The target is a SUF system NifU family Fe-S cluster assembly protein: MDDFYREIILEHYKHPANRGSIPDATISHEEDNPLCGDRIRIDLLVKAEVVQDVKFSGQGCAISQASADMLTEEIKGKTLDEVRKLDKQFILIRVCN

The starting design is a 94-residue helical minibinder: MNAKKRMLLRLLLYFERFQRAFIEGLERNPEAARRAARRNFRRFYRFFRRFAARLGSEQARRLEEAARKMYEAVLAVDVKEFERANAEFLHSLI

Here is the predicted structure of the unmutated complex.
């Protein structure tokens, strides 16, 4: 029971759903992760204000990569307005404040 | 994505933003680091309390102690203690 969050992190780290890159992505953002000195990039393909596809890439510790994969899963299929509502302080996705 | 997974994601995003605020602030000066990190810690901690309310009491206690240490390290602008407390927080989470 106490390992529920560990299982989620390991699953997204070992079997990410959205690792990769998008050639000619509509929006790309890259940030260093201060925890591990990692560098994670998020690519979005946006059409009609909807996130049609999203990928993450780069290097990172298990937590950083799992976070990125979970984030991509959360935002795929959402409108840009919905993405902005998730957190005005999302540092991995900066879609024109 | 289920509610528990979404809660974990939000916690980690707030946590990462808090850490980045401190580290990036240090590139300017210690007071900038303290100010930015304190602001972002308040946002992280407000959400953390909701997150911790869903945990067993022992895990919640360990996470709360680590969070307190992180905040104290920010106030002291103590980078070594900040890094140690952050690692403690993550280890207590998993």
């Amino acid at each position: 029971m106490d390992d529920f969050y560990r299982e989620i992190i390991l699953e997204h780290y070992k079997h990410p759903a959205n690792r990769g890159s998008i050639p000619d992505a509509t929006i790309s953002h890259e940030e260093d992760n201060p925890l591990c000195g990692d560098r994670i990039r998020i690519d979005l393909l946006v059409k009609a204000e909807v996130v049609q596809d999203v990928k993450f890439s780069g290097q990172g510790c298990a937590i950083s990569q799992a976070s990125a994969d979970m984030l991509t899963e959360e935002i795929k299929g959402k409108t840009l307005d919905e993405v902005r509502k998730l957190d005005k302080q999302f540092i991995l996705i900066r879609v024109c404040n | 994505m289920n509610a528990k997974k979404r809660m974990l994601l939000r916690l980690l995003l707030y946590f990462e933003r808090f850490q980045r605020a401190f580290i990036e602030g240090l590139e300017r000066n210690p007071e900038a680091a303290r100010r930015a990190a304190r602001r972002n810690f308040r946002r992280f901690y407000r959400f953390f309390r909701r997150f911790a309310a869903r945990l067993g009491s022992e895990q919640a206690r360990r996470l709360e102690e680590a969070a307190r240490k992180m905040y104290e390290a920010v106030l002291a602008v103590d980078v070594k203690e900040f890094e140690r407390a952050n690692a403690e927080f993550l280890h207590s989470l998993i």

The site runs from the target's first helix (Phe4, Tyr5, Ile8, Ile9) across a helical surface (Ile63, Met70, Leu71, Glu74) to loops bearing Leu35, Gln89 and Phe90. The binder meets it mainly with helix 1. All structures and binding effects here are computed, not measured. Each trial edits the incumbent, the best design so far, and residues are the binder's unless assigned to the target.

Trial 1. What is the expected effect of L12Y/N86K on binding?

Prediction: Much weaker binding, with no reliable placement on the target. In the incumbent, Leu12 of helix 1 rests against target Ile63, while Asn86 of helix 4 has no steady partner. Tyrosine may be too bulky for the leucine's space, though the new lysine could also contribute.

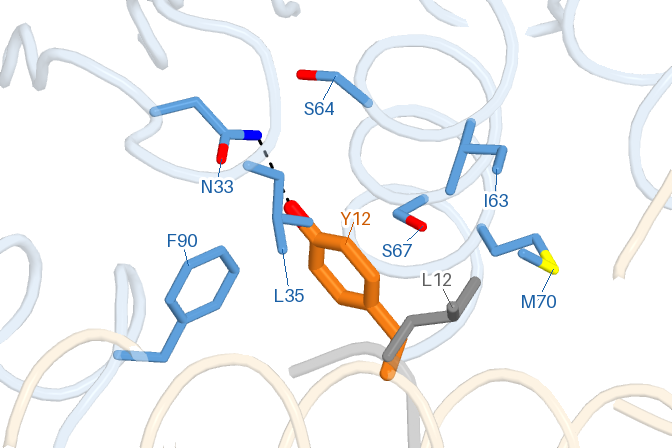
L12Y near target Ile63, Ser67 and Met70, with the old side chain gray, the new one orange and target residues blue. Dashes in these pictures mark polar contacts in a single prediction; some don't hold up in repeat predictions, and the text doesn't count them.

Trial 2. Does I23M/E27Q/E58R make the binder stick better?

Prediction: Yes, and this variant becomes the incumbent. Positions 23 and 27 (helix 1) and 58 (helix 3) make no steady target contact before or after. Elsewhere, Arg10 and Tyr14 settle against target Phe90, and Arg20 leaves target Ile91. The benefit may be indirect, since the edited residues' contacts do not explain it.

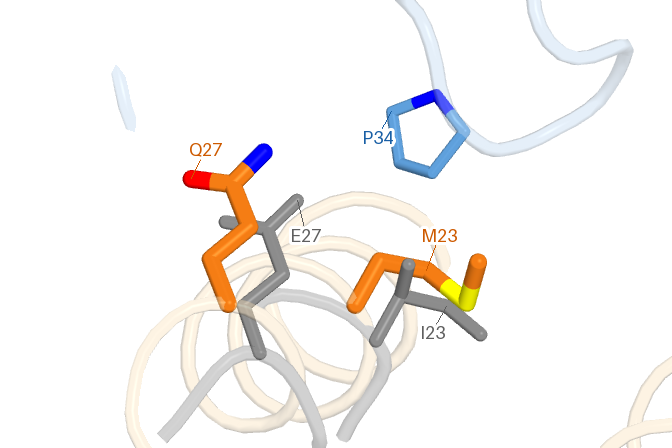
I23M and E27Q, shown with target Pro34.

Trial 3. True or false: with Y14Q/R17N, the binder is expected to bind less well than the incumbent.

Prediction: False; it binds about as well, and the incumbent stays. In helix 1, Tyr14 lies against target Phe90, whereas Gln14 only grazes target Gln89. Asn17 keeps Arg17's hydrogen bond to the backbone of target Gln89 but not that to target Phe90. Smaller polar residues seem adequate beside this loop.

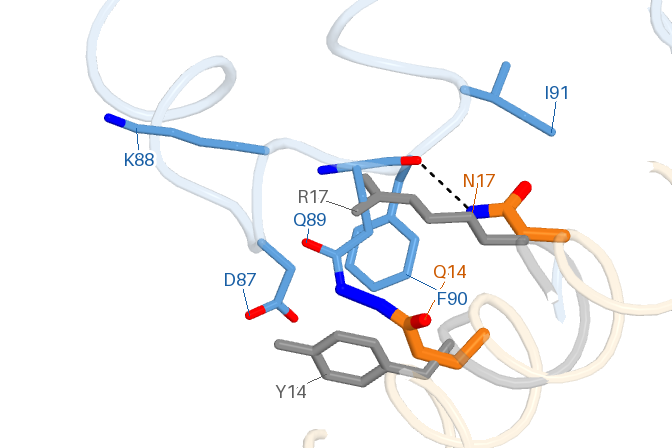
R17N and Y14Q beside target Gln89, Phe90 and Ile91.

Trial 4. Does the R6Q/Y14F variant still hold onto the target as well?

Prediction: No, it holds less well. Arg6 in helix 1 forms a salt bridge with target Glu74, which neutral glutamine hardly reaches. Phe14 only brushes target Gln89 and Phe90, while Met1 loses target Glu73 and Lys5 loses target Met70. The missing charge pair is a plausible cause, but neither edit is tested alone.

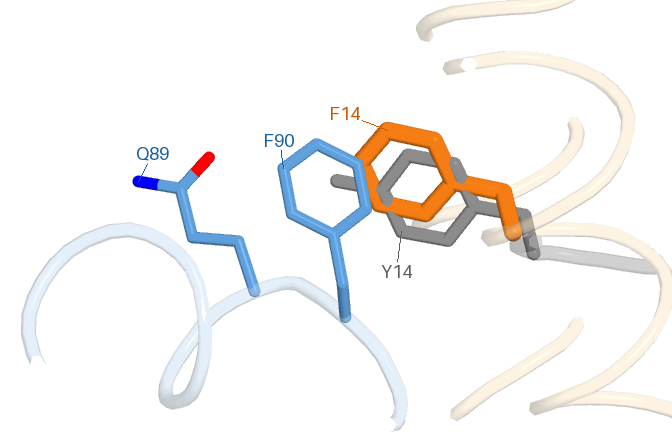
Y14F next to target Gln89 and Phe90.

Trial 5. Were the binder to carry E16R/I94Q, how would it fare?

Prediction: Likely far worse, with no dependable model of the complex. Glu16 in helix 1 lightly touches target Asn33 and Ile91, and the terminal Ile94 leans on target Arg6 and Ile63. Arginine may fit poorly in the interface, and glutamine may be too polar to replace the isoleucine.

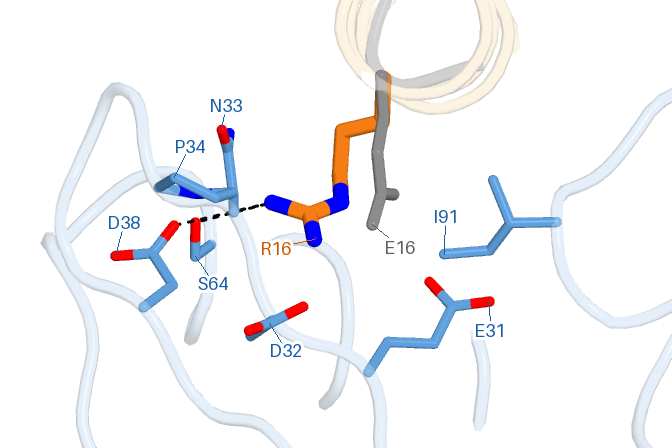
E16R amid target Glu31, Asn33, Ser64 and Ile91.

Trial 6. How is L8M/R17Y/R20L expected to affect binding?

Prediction: It diminishes binding. All three sit in helix 1. Met8 keeps Leu8's contact with target Tyr5 and Ile9 but loses target Ile8. Tyr17 lies along target Gln89 and Phe90, hydrogen-bonding only to the latter's backbone. Leu20 touches target Glu31 and Asn33, giving up Arg20's salt bridge to target Glu31 and hydrogen bond to the target Asp32 backbone. These losses may outweigh the new contacts.

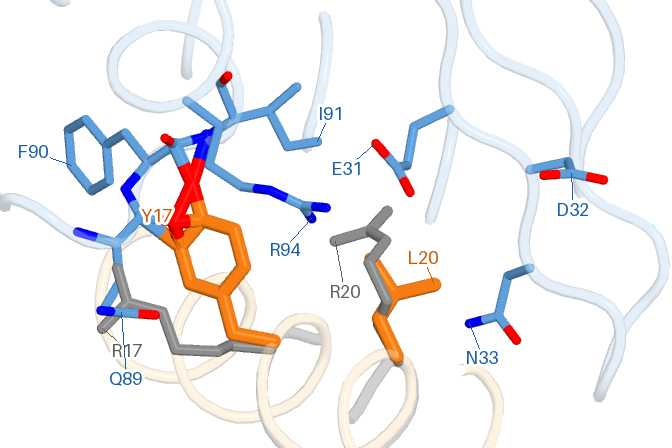
R17Y and R20L with target Glu31, Asn33, Gln89 and Phe90.

Trial 7. Does L8Y/R10W improve the binder's grip?

Prediction: No, binding is much worse, and the binder's position becomes uncertain. Leu8 nestles among target Tyr5, Ile8 and Ile9, and Arg10 lies against target Phe90. Large, rigid rings at these positions may keep helix 1 from seating.

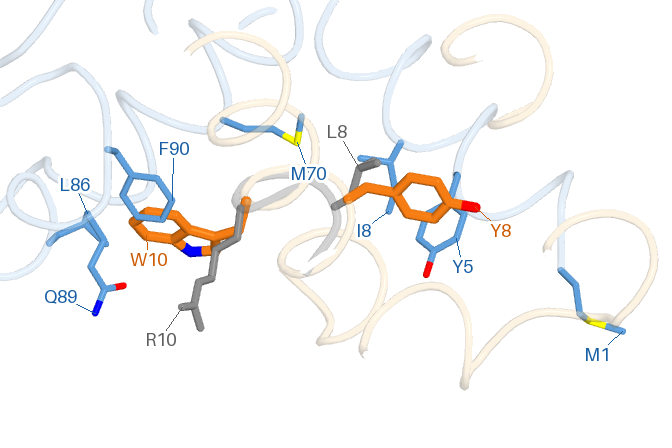
R10W and L8Y laid onto the incumbent's pose, near target Tyr5, Ile8 and Phe90.

Trial 8. True or false: K4D/L12K/Q19E is expected to loosen the binder's hold.

Prediction: True, and greatly; no convincing complex emerges. Along helix 1, Lys4 meets target Phe4, Leu12 meets target Ile63 and Ser67, and Gln19 meets target Leu35. Each edit puts a short acid or a new charge beside a nonpolar residue, where shedding water is probably costly.

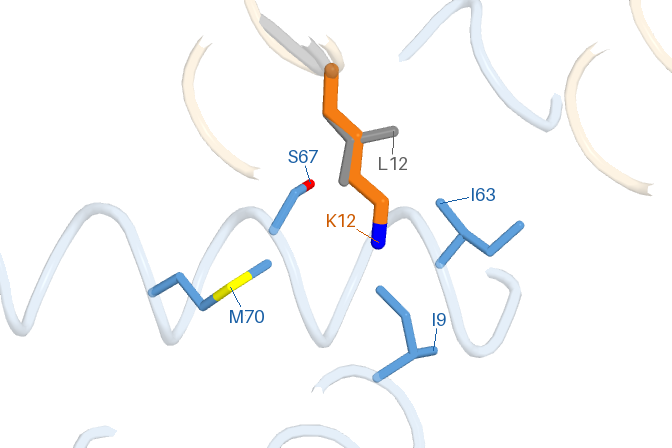
L12K laid onto the incumbent's pose, among target Ile9, Ile63, Ser67 and Met70.

Trial 9. Does the K4F/R17N variant hold on as well as the incumbent?

Prediction: Yes, and even better, so it takes over. Lys4 reaches only target Phe4, but phenylalanine also covers target Tyr5 and Ile8, a patch that should suit an aromatic ring. Asn17 trades the arginine's backbone hydrogen bonds for contact with target Ile91. Elsewhere, Leu12 gains target Ile9, Glu16 hydrogen-bonds to target Ser64, and Gln19 to target Asn33. The gain belongs to the pair, as neither edit is tried alone.

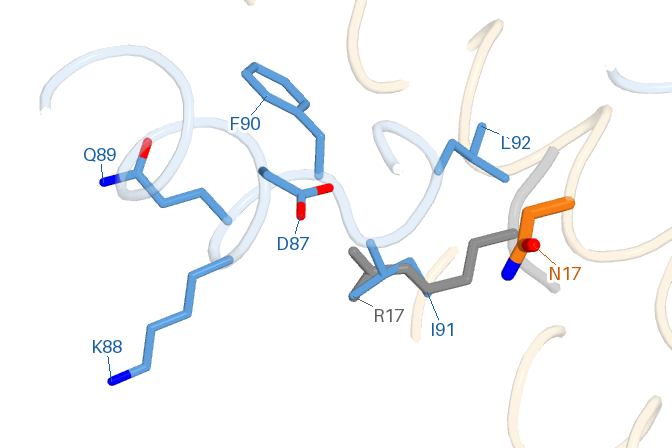
R17N beside target Gln89, Phe90 and Ile91.

Trial 10. How would a binder carrying L55T/G56R compare?

Prediction: Likely far worse, with no trustworthy binding arrangement. Leu55, in the loop after helix 2, rests on target Tyr5, while Gly56 has no steady target contact. Threonine offers the ring less nonpolar surface, and replacing glycine may strain the turn.

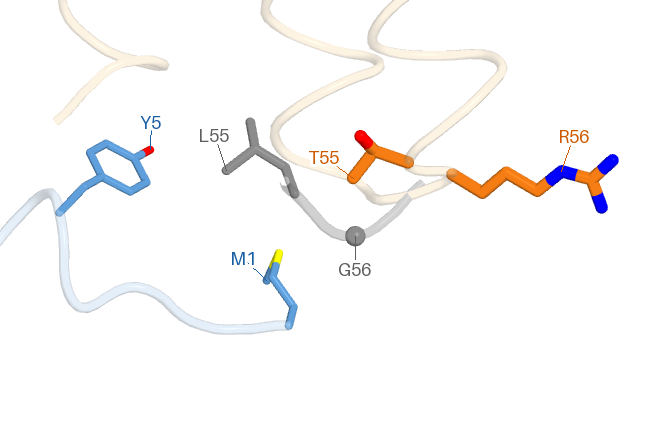
L55T and G56R laid onto the incumbent's pose, near target Met1 and Tyr5.

Trial 11. What should E16L/N29S do to binding?

Prediction: It enhances binding and gives a new incumbent. Glu16 hydrogen-bonds to target Ser64 and Ser67, whereas Leu16 sits against target Ile63. Loop position 29 has no steady target contact either way. Asn17 loses target Ile91, and Arg20 its bond to the target Asp32 backbone. A nonpolar contact may be worth more here than a partly buried acid's hydrogen bonds, though N29S could contribute.

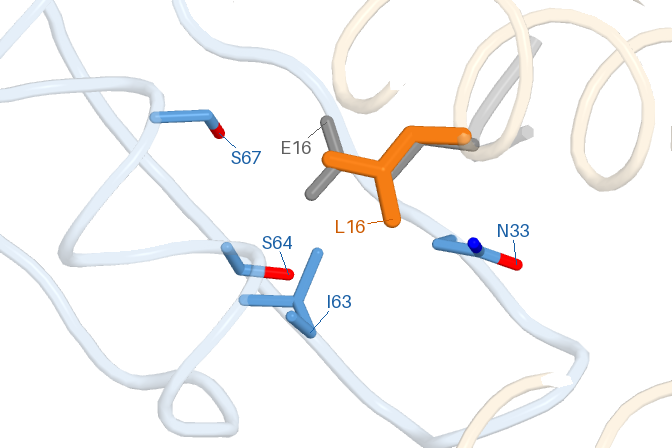
E16L among target Asn33, Ile63, Ser64 and Ser67.

Trial 12. Does A21E/A53P/R68E tighten binding?

Prediction: No, it makes binding worse. None of the original residues steadily contacts the target, and afterwards only Glu21 in helix 1 skims target Arg94. Proline may disturb helix 2, and the charge reversal may unsettle helix 3. Leu12 loses target Ser67, but other contacts appear, so the interface gives no clear explanation.

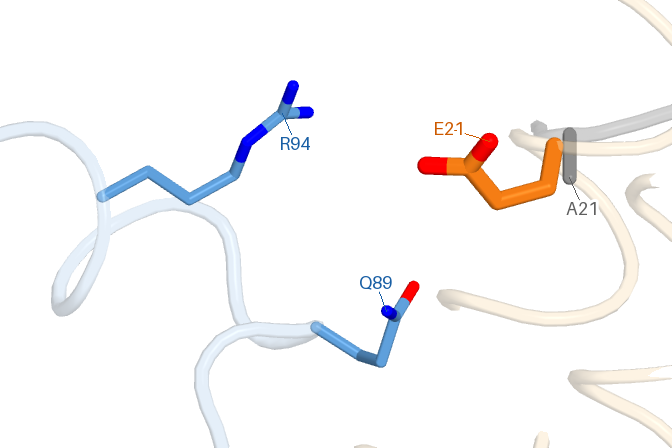
A21E near target Gln89 and Arg94.

Trial 13. True or false: with Y14Q/L63K, the binder is expected to lose ground to the incumbent.

Prediction: False; it binds about equally well, and the incumbent is kept. Tyr14 now hydrogen-bonds to target Asp87 and touches target Gln89, and glutamine gives up both. In helix 3, Lys63 touches and hydrogen-bonds to target Tyr5, which Leu63 does not, while other bonds to that tyrosine rearrange. The changes may offset each other, or Tyr14 may add little.

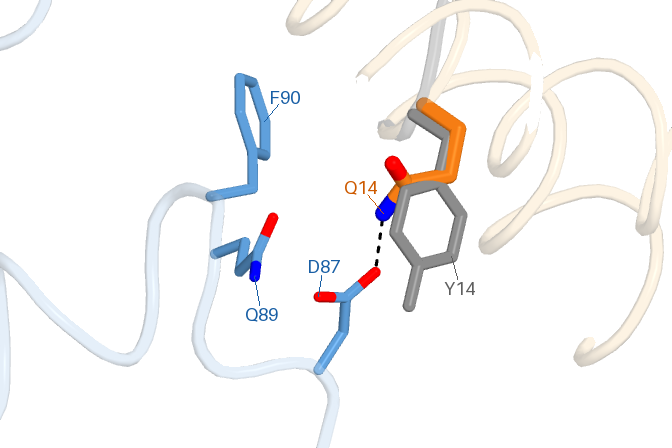
Y14Q with target Asp87, Gln89 and Phe90.

Trial 14. Does the L9Q/L55E/E83N variant keep the incumbent's grip?

Prediction: No, it holds far less well and finds no reliable position. Leu9 in helix 1 sits among target Ser67, Met70, Leu71 and Glu74. Leu55 covers target Tyr5, and Glu83 in helix 4 touches target Leu35. Making both leucines polar probably removes important nonpolar packing, though E83N may share the cost.

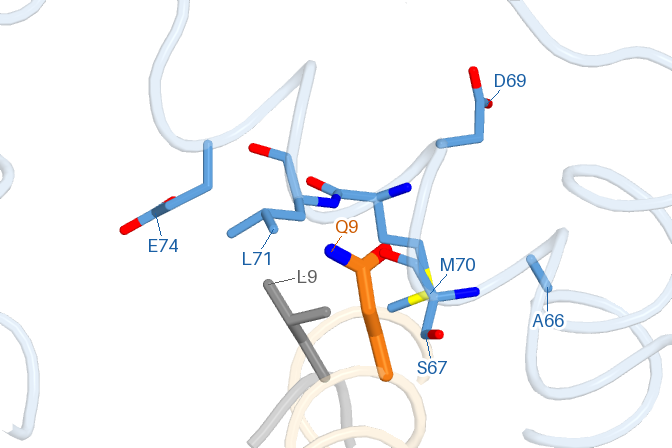
L9Q laid onto the incumbent's pose, among target Ser67, Met70, Leu71 and Glu74.

Trial 15. Were Y14M/R43K/N86S introduced, how would the binder fare?

Prediction: Likely far worse. Met14 loses the hydrogen bond to target Asp87 and only skims the neighbouring loop. In helix 2, Arg43 touches target Gln89, whereas Lys43 merely grazes target Ile91. Asn86 now lies against target Leu35, which the shorter serine scarcely reaches. With all three contacts thinned, no single cause stands out.

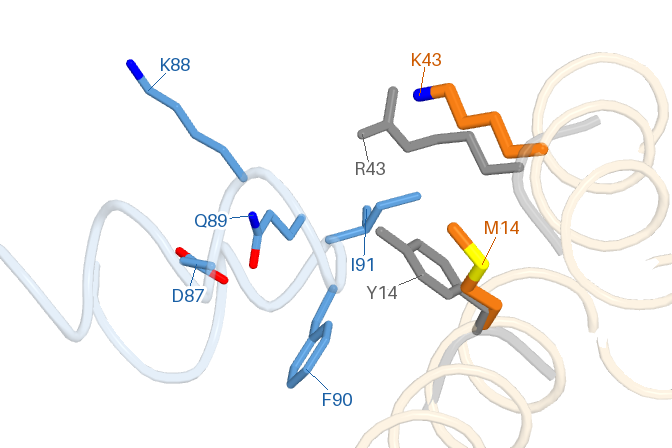
Y14M and R43K beside target Asp87, Gln89, Phe90 and Ile91.

Trial 16. What change in binding is expected from L12I/L55A?

Prediction: A large decline. Ile12 keeps target Ile63 and Ser67 but loses target Ile9, and Ala55 hardly reaches target Tyr5. Leu8 also slips off target Met70, and Leu16 off target Ile63. Both replacements are nonpolar, which suggests that shape and reach matter too.

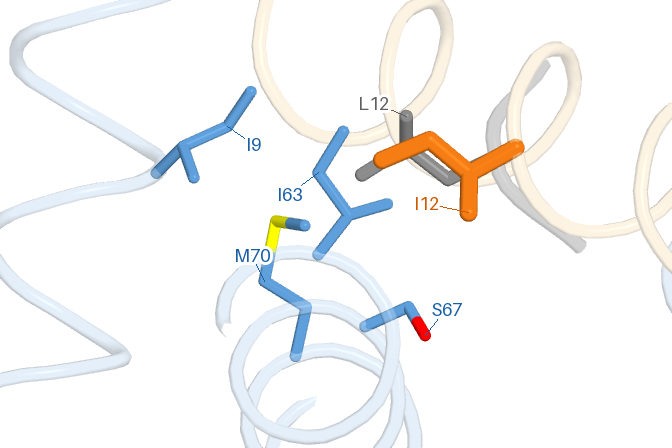
L12I among target Ile9, Ile63, Ser67 and Met70.

Trial 17. Does Q19S/R43S help the binder stick?

Prediction: No, it weakens binding. Gln19 hydrogen-bonds to target Asn33 and touches target Leu35, while serine only brushes them. Ser43 loses the arginine's contact with target Gln89. Serine may simply be too short to bridge these gaps.

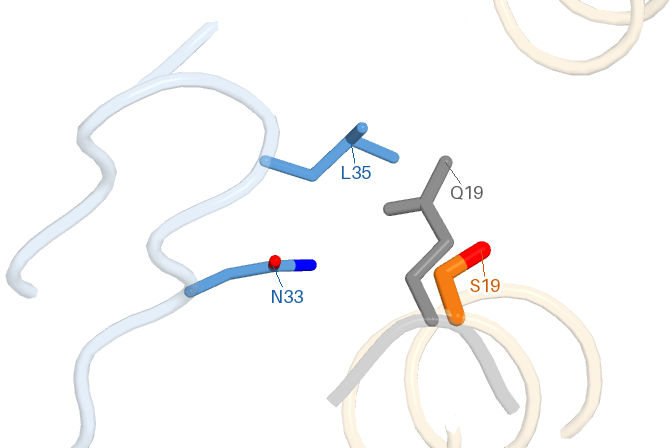
Q19S facing target Asn33 and Leu35.

Trial 18. True or false: R43K/S92N is expected to lower affinity.

Prediction: False; affinity stays about level, and the incumbent remains. Lys43 loses target Gln89. Position 92 in helix 4 still hydrogen-bonds to target Arg6 through its backbone, which either side chain permits. R43K thus seems tolerable, suggesting that trial 15's decline owes more to its other edits or their combination.

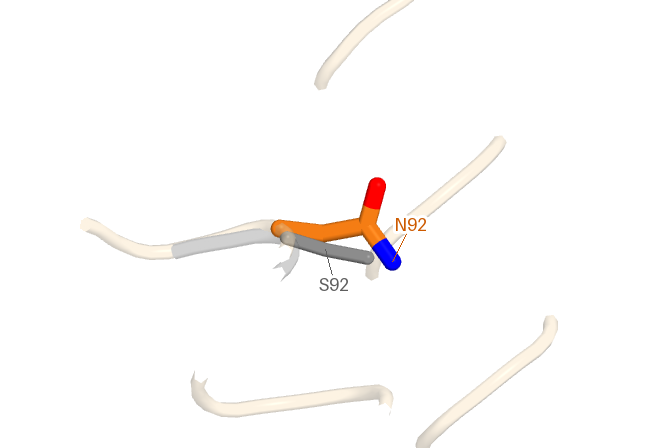
S92N, with no target residue close enough to be drawn.

The best design is that of trial 11, predicted to bind far better than the start, with a confidently modelled interface. It carries I23M/E27Q/E58R, K4F/R17N and E16L/N29S: MNAFKRMLLRLLLYFLNFQRAFMEGLQRSPEAARRAARRNFRRFYRFFRRFAARLGSRQARRLEEAARKMYEAVLAVDVKEFERANAEFLHSLI

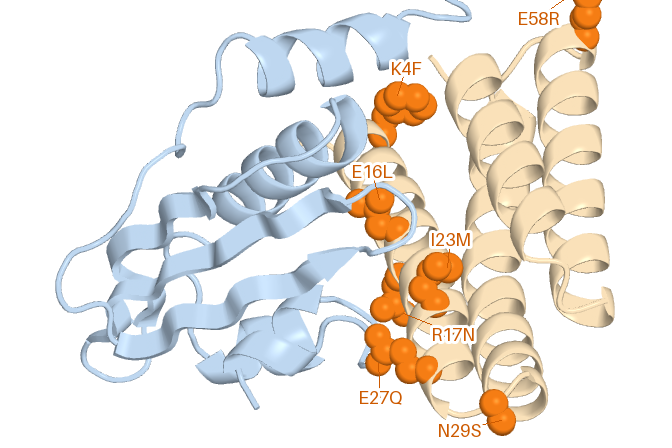
The final complex, with the target pale blue, the binder pale orange and side chains that differ from the start as orange spheres.

For this target, the predictions favor a close-fitting nonpolar face on helix 1, although edits always come in groups and individual roles are inferred. Phe4 and Leu8 cover the patch around target Tyr5 and Ile8, Leu9 meets target Met70 and Leu71, and Leu12 and Leu16 meet target Ile63. From its loop, Leu55 adds cover for target Tyr5.

Around that core, the predictions favor long polar side chains with matching partners: Arg6 with target Glu74, Arg20 with target Glu31, and Gln19 with target Asn33. Asn86 by target Leu35 and the terminal Ile94 by target Ile63 also look worth keeping. There is some freedom for glutamine at 14, asparagine at 17 and lysine at 43.

The predictions disfavor making the core leucines polar, smaller or aromatic, and even isoleucine at 12 is suspect. They also argue for avoiding a charge at 16, and for caution with edits that may disturb the fold, such as adding proline to a helix or replacing a loop glycine.